Engineer: A lone glutamate sits among the mostly hydrophobic strand residues of this site, on an ABM domain-containing protein from Pseudovibrio.

The target is: MSDKIVIVATITAKAGEYENLKAELLKLIEPSREEPGNISYELYRDKDNDNTLVMIEQFESEAAFEKHAVSEHFTGFVEASKPFLAELHVKKVERIA

The starting minibinder, our first parent sequence, is: SSEIIEKFLKILKKYAKKIEEKRRRRREKGEENEEEEKEEEEDIFAFQFHSPYFNIILDLMNQ

Here is the predicted structure of the unmutated complex.
């Protein structure tokens, strides 16, 4: 039985690079949503921290998450965005209500 | 799942090799090239971006 995987990725751009990071993250959305096991892929602006965005990702299973993490669109995003990145925090979370 | 692990190792090795090569070139030529330092830093961030995703996958496989 597969358990859903929920990821909260908090991604901070270098000073002056917010729009460049956002543009690369926006490119990632549709290919990620097109993955068969993706439930949702939603990008948020952190209203309390400048230069910071949050991606909330949901997948039907561990296998679906694994395929996303090695996909060409994800690895391509990392390569393209690496000049703009300052900080990353990634959490796996579980809905309790 | 061993196929996924192999793909992650390949990705991580790719960036580790880029970082090592740039550090080696800097030692051979001195530490005077700011552009190569920035490129090394970028590859370190790319490696650091993949690592938490890989660690999550490893944790899931150990459950």
């Amino acid at each position: 039985m597969s358990d859903k995987i929920v990821i909260v990725a908090t991604i901070t751009a270098k000073a002056g690079e917010y729009e460049n990071l956002k543009a690369e993250l926006l490119k990632l959305i549709e290919p990620s949503r097109e993955e068969p096991g993706n439930i949702s892929y939603e990008l948020y602006r952190d209203k309390d921290n400048d230069n910071t965005l949050v991606m909330i990702e949901q997948f039907e299973s561990e296998a679906a998450f694994e395929k996303h993490a090695v996909s060409e669109h994800f690895t391509g995003f990392v390569e393209a965005s690496k000049p703009f990145l300052a900080e990353l925090h990634v959490k796996k979370v579980e809905r309790i209500a | 799942s061993s196929e996924i692990i192999e793909k992650f190792l390949k990705i991580l090795k790719k960036y580790a090799k880029k970082i090592e090569e740039k550090r080696r070139r800097r030692r051979e030529k001195g530490e005077e090239n700011e552009e190569e330092e920035k490129e090394e830093e970028e590859d370190i961030f790319a490696f650091q971006f993949h690592s938490p995703y890989f660690n999550i996958i490893l944790d899931l496989m150990n459950q």

Analyst: It meets the target with two helices. Every structure and binding effect here is computed rather than measured.

Engineer: What does F8->H + A46->S + F49->M do to the binder? F8 touches target A69 and V70, A46 touches K82, and F49 sits among I11, F74, F77, V78, L85 and L88.

Analyst: Predicted binding is greatly reduced, with no reliable pose. Losing the ring from that hydrophobic pocket may matter, though the mutations aren't separated.

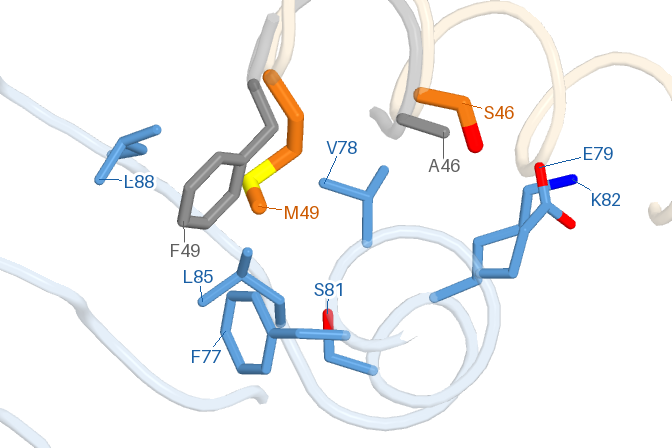
F49->M and A46->S near target F77, K82 and L88, with old side chains gray, new ones orange and target residues blue. Throughout, dashed lines are the polar contacts of just the one model drawn; the discussion ignores those that don't recur across predictions.

Engineer: And S2->E + H50->V + I57->V? S2 has no lasting partner, H50 meets target F74, T75 and V78, and I57 meets F65 and E66.

Analyst: Predicted affinity falls sharply, and the binder's placement becomes uncertain. Two smaller side chains may leave gaps.

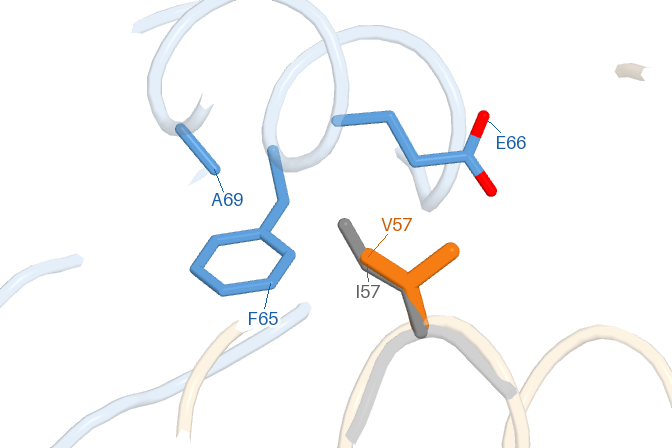
I57->V beside target F65 and E66.

Engineer: What about E41->Y + I57->F + L60->A? E41 grazes target K14, I57 rests on F65 and E66, and L60 reaches I5, E62 and K92.

Analyst: It scores far below the parent sequence. No dependable complex emerges, so crowding at 57 or lost packing at 60 is conjecture.

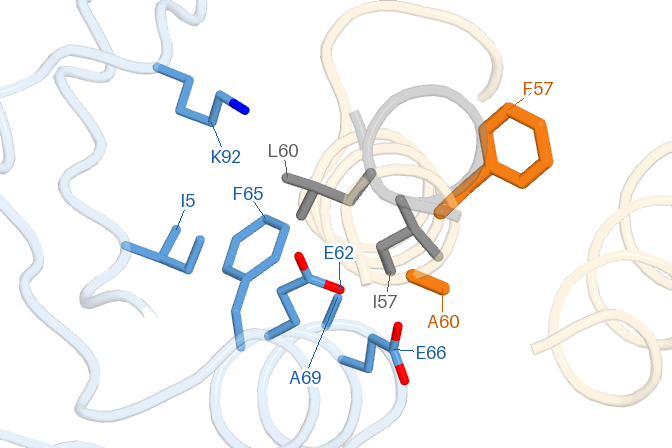
L60->A and I57->F overlaid on the parent pose, near target I5, E62 and F65.

Engineer: Take K7->M + Y15->L + E42->S. K7 touches target V70, Y15 hydrogen-bonds to E79, and E42 lies against K82 and P83.

Analyst: That design is predicted to bind much more weakly, and its contacts are unresolved. Leucine cannot make tyrosine's hydrogen bond, which may contribute.

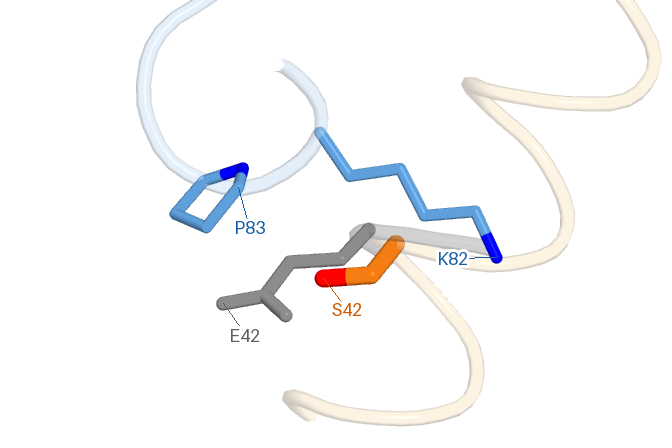
E42->S beside target K82 and P83.

Engineer: How about F45->Y + Q48->L + Y53->I? F45 touches target A86, and Q48 brushes L88. Y53 hydrogen-bonds to that strand glutamate, target E57, amid F65, A69, F74 and V90.

Analyst: This is computed to be strongly unfavorable, with no trustworthy pose. One possible cause is that isoleucine offers neither ring nor hydroxyl.

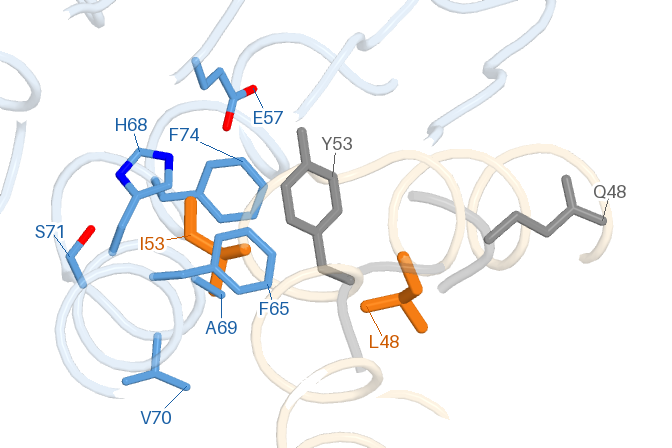
Y53->I and Q48->L overlaid on the parent pose, with target E57, F65 and F74.

Engineer: And F45->L + F49->Q + H50->N, changing the residues on target A86, in the pocket and against F74, T75 and V78?

Analyst: Predicted affinity falls steeply. The geometry is uncertain, but burying a polar amide among hydrophobic residues is probably costly.

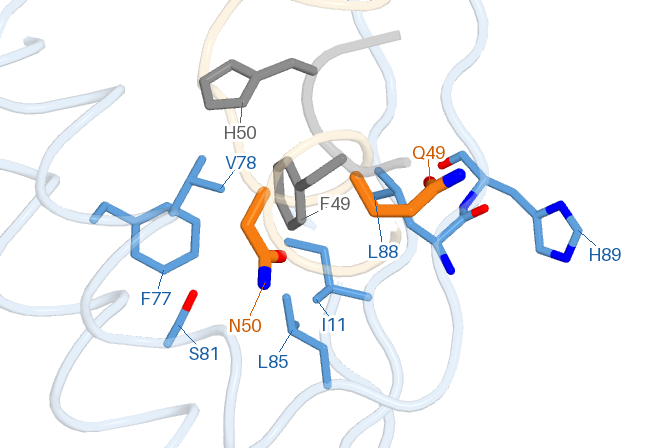
F49->Q and H50->N overlaid on the parent pose, near target F77, V78 and L88.

Engineer: F45->M + F49->W + I57->G alters the contacts with target A86, the pocket, and F65 and E66. What happens?

Analyst: Predicted binding is much reduced, without a credible pose. Tryptophan may overfill the pocket, and glycine tends to destabilize helices.

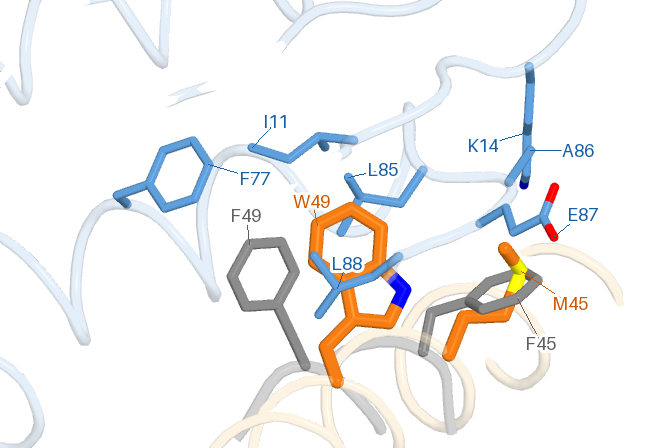
F49->W and F45->M overlaid on the parent pose, near target I11, L85 and A86.

Engineer: What of K14->M + I57->V? Binder K14 skims target E79, while I57 contacts F65 and E66.

Analyst: Predicted affinity falls. V57 keeps both partners, and M14 has no stable one. Binder F45 and I56 gain target L85 and K92 respectively, but binder K18 loses its salt bridge to E79, perhaps explaining the decline.

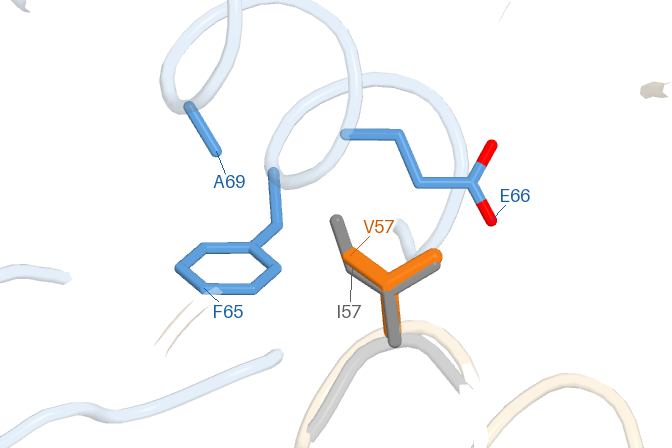
I57->V near target F65, E66 and A69.

Engineer: Consider Y15->K + F49->I + H50->V. Y15 bonds to target E79, F49 fills the pocket, and H50 touches F74, T75 and V78.

Analyst: It scores far below the parent sequence and finds no clear placement. Short, branched side chains may not reach where the rings do.

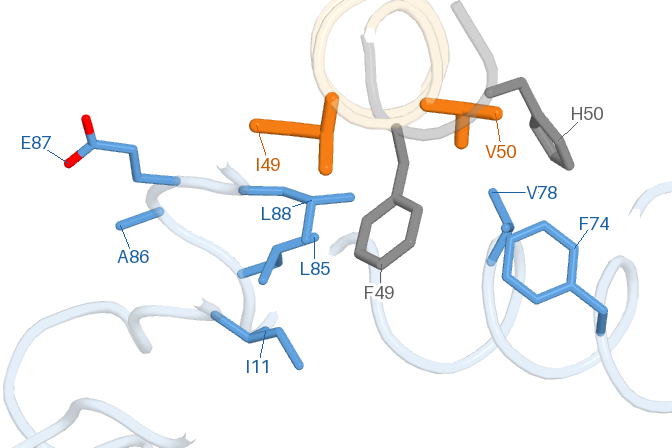
F49->I and H50->V near target F74, V78 and L88.

Engineer: And K18->R + L60->F? K18 pairs with target E79 near the like-charged K82, and L60 touches I5, E62 and K92.

Analyst: Predicted binding is improved, and this becomes the parent sequence. R18 keeps the same charged neighbors, while F60 touches target I5, E62, F65 and E66. The ring's reach to F65 plausibly helps, though arginine may contribute too.

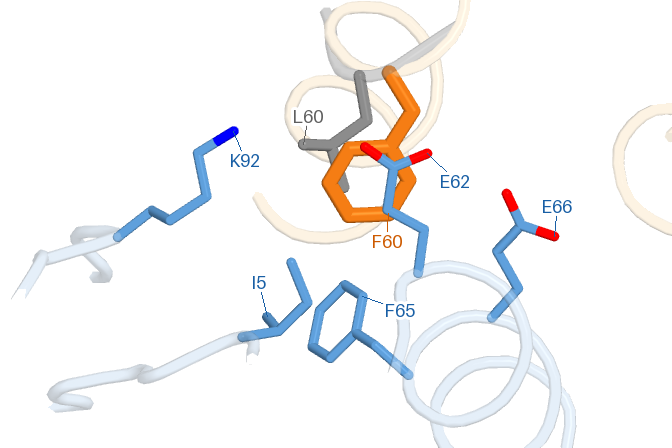
L60->F among target I5, E62, F65 and E66.

Engineer: From there, what does S1->G + F8->W + R18->A do? S1 grazes target E66, F8 rests on A69 and V70, and R18 pairs with E79.

Analyst: Predicted affinity falls a long way. W8 keeps its partners, but G1 and A18 have no steady ones. The lost salt bridge is a plausible cause, although tryptophan's bulk could also hurt.

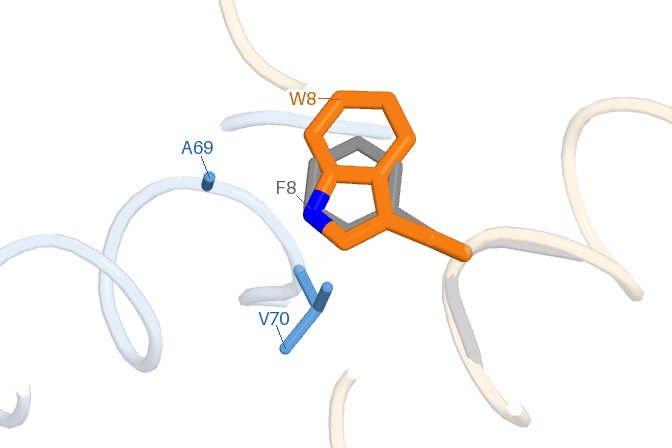
F8->W beside target A69 and V70.

Engineer: What about A46->D + F49->L, where A46 touches target K82 and F49 occupies the pocket?

Analyst: The pair is computed to be highly unfavorable, leaving no reliable contacts to read. Leucine may underfill the pocket, or aspartate may fit poorly despite the nearby lysine.

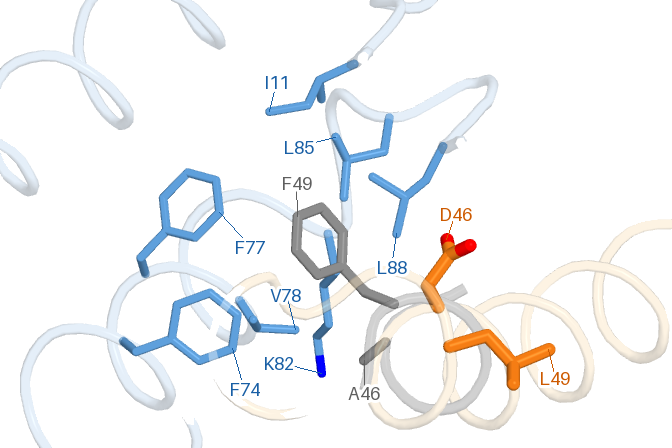
F49->L and A46->D overlaid on the parent pose, near target F74, F77 and K82.

Engineer: And F45->I + S51->K + I57->V? F45 now lies on target L85 and A86, S51 has no regular partner, and I57 meets F65 and E66.

Analyst: This design is predicted to bind more tightly and becomes the parent sequence. I45 keeps only L85, K51 stays free, and V57 retains both partners. The contacts don't explain the gain.

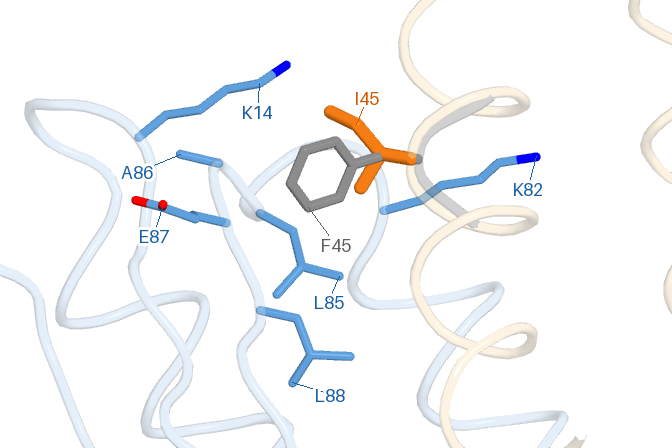
F45->I near target L85 and A86.

Engineer: Take K38->R + I45->F + F60->L. K38 has no lasting contact, I45 touches target L85, and F60 now spans I5, E62, F65, E66 and K92.

Analyst: Predicted binding is reduced. R38 stays free, F45 touches A86 instead, and L60 loses F65 and E66, which may be the main cost.

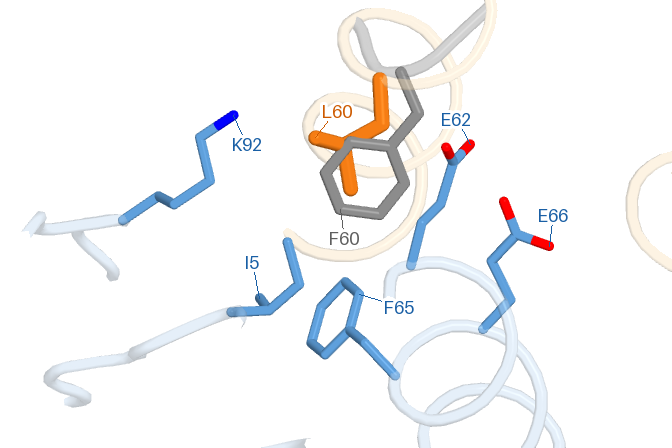
F60->L near target E62, F65 and K92.

Engineer: How about E42->A + I45->F + Q48->K? E42 rests on target K82 and P83, I45 touches L85, and Q48 skims L88.

Analyst: Predicted binding is essentially unchanged, so the parent sequence stays. A42 loses P83, F45 adds A86, and K48 still skims L88. Binder E41 gains a salt bridge to target K14, while binder I11 loses T75. These positions seem tolerant, unless the effects cancel.

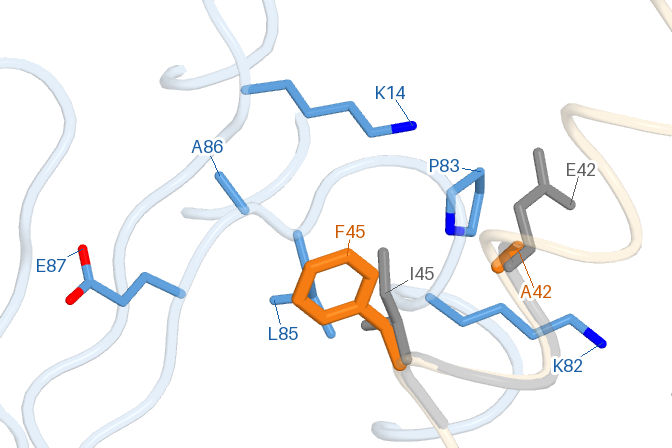
I45->F and E42->A near target K82, P83 and L85.

Engineer: And E42->L + F60->V, with E42 on target K82 and P83, and F60 spanning the patch around F65?

Analyst: It is predicted to bind far more weakly. L42 keeps both partners, but V60 reaches only E62, and binder F49 loses target I11. The lost packing probably outweighs a new salt bridge from binder D59 to target K92.

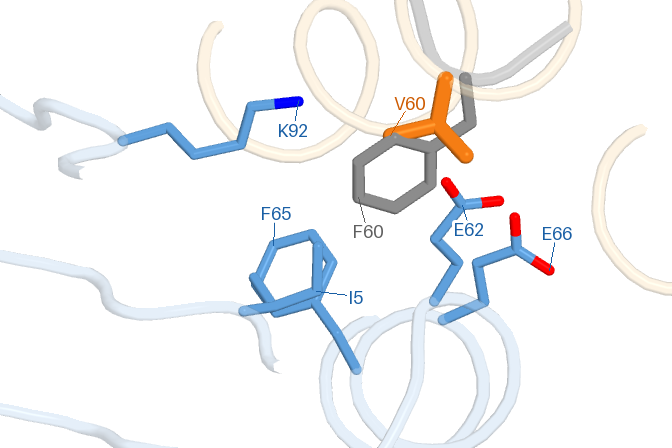
F60->V near target I5, E62 and F65.

Engineer: What does I45->Q + Y53->M do? I45 touches target L85, and Y53 bonds to E57 amid hydrophobic neighbors.

Analyst: It scores below the parent sequence. Q45 only brushes target K82, L85 and A86. M53 keeps the hydrophobic contacts but loses the hydrogen bond. Either change could be responsible, despite added contacts from binder I56 and D59.

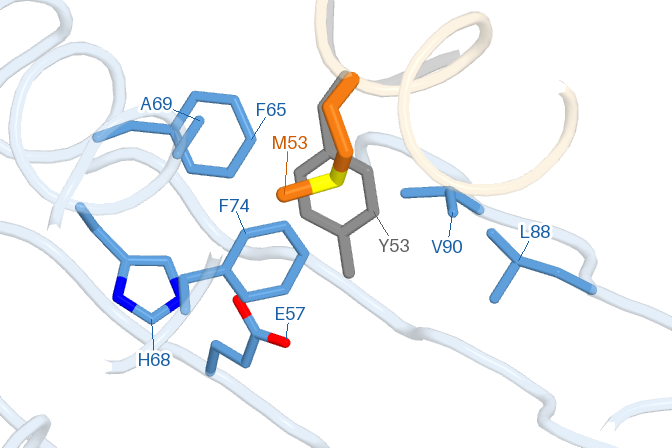
Y53->M near target E57, F65 and F74.

Engineer: Which design comes out best overall?

Analyst: The one carrying K18->R + F45->I + S51->K + I57->V + L60->F. Its predicted binding is greatly improved over the start, with a confidently modelled interface.

Its sequence is: SSEIIEKFLKILKKYAKRIEEKRRRRREKGEENEEEEKEEEEDIIAFQFHKPYFNIVLDFMNQ

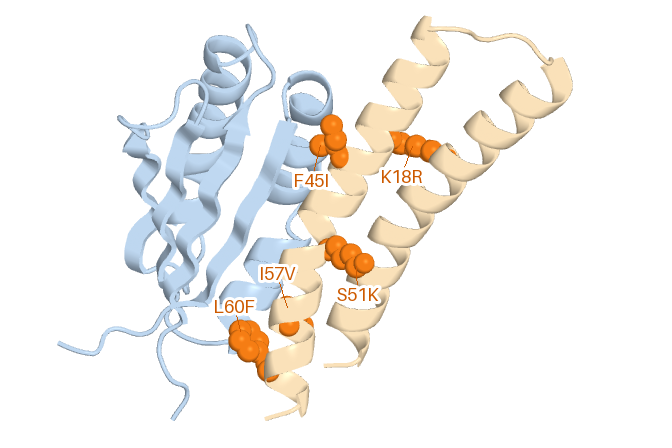
The final complex, with the target pale blue, the binder pale orange and side chains changed from the start as orange spheres.

Engineer: So what does this target want from a binder?

Analyst: The predictions favor a row of rings on the binder's second helix: F49 in the hydrophobic pocket, H50 against target F74 and V78, Y53 bonding to E57, and F60 covering F65. On the first helix, they favor Y15 and a positive residue at 18, both engaging target E79. Binder position 45 accepts isoleucine or phenylalanine, and 57 accepts isoleucine or valine.

Because the mutations come in groups, these preferences are inferences. They argue against replacing F49 or H50, shrinking F60, or giving up the polar links to target E57 and E79.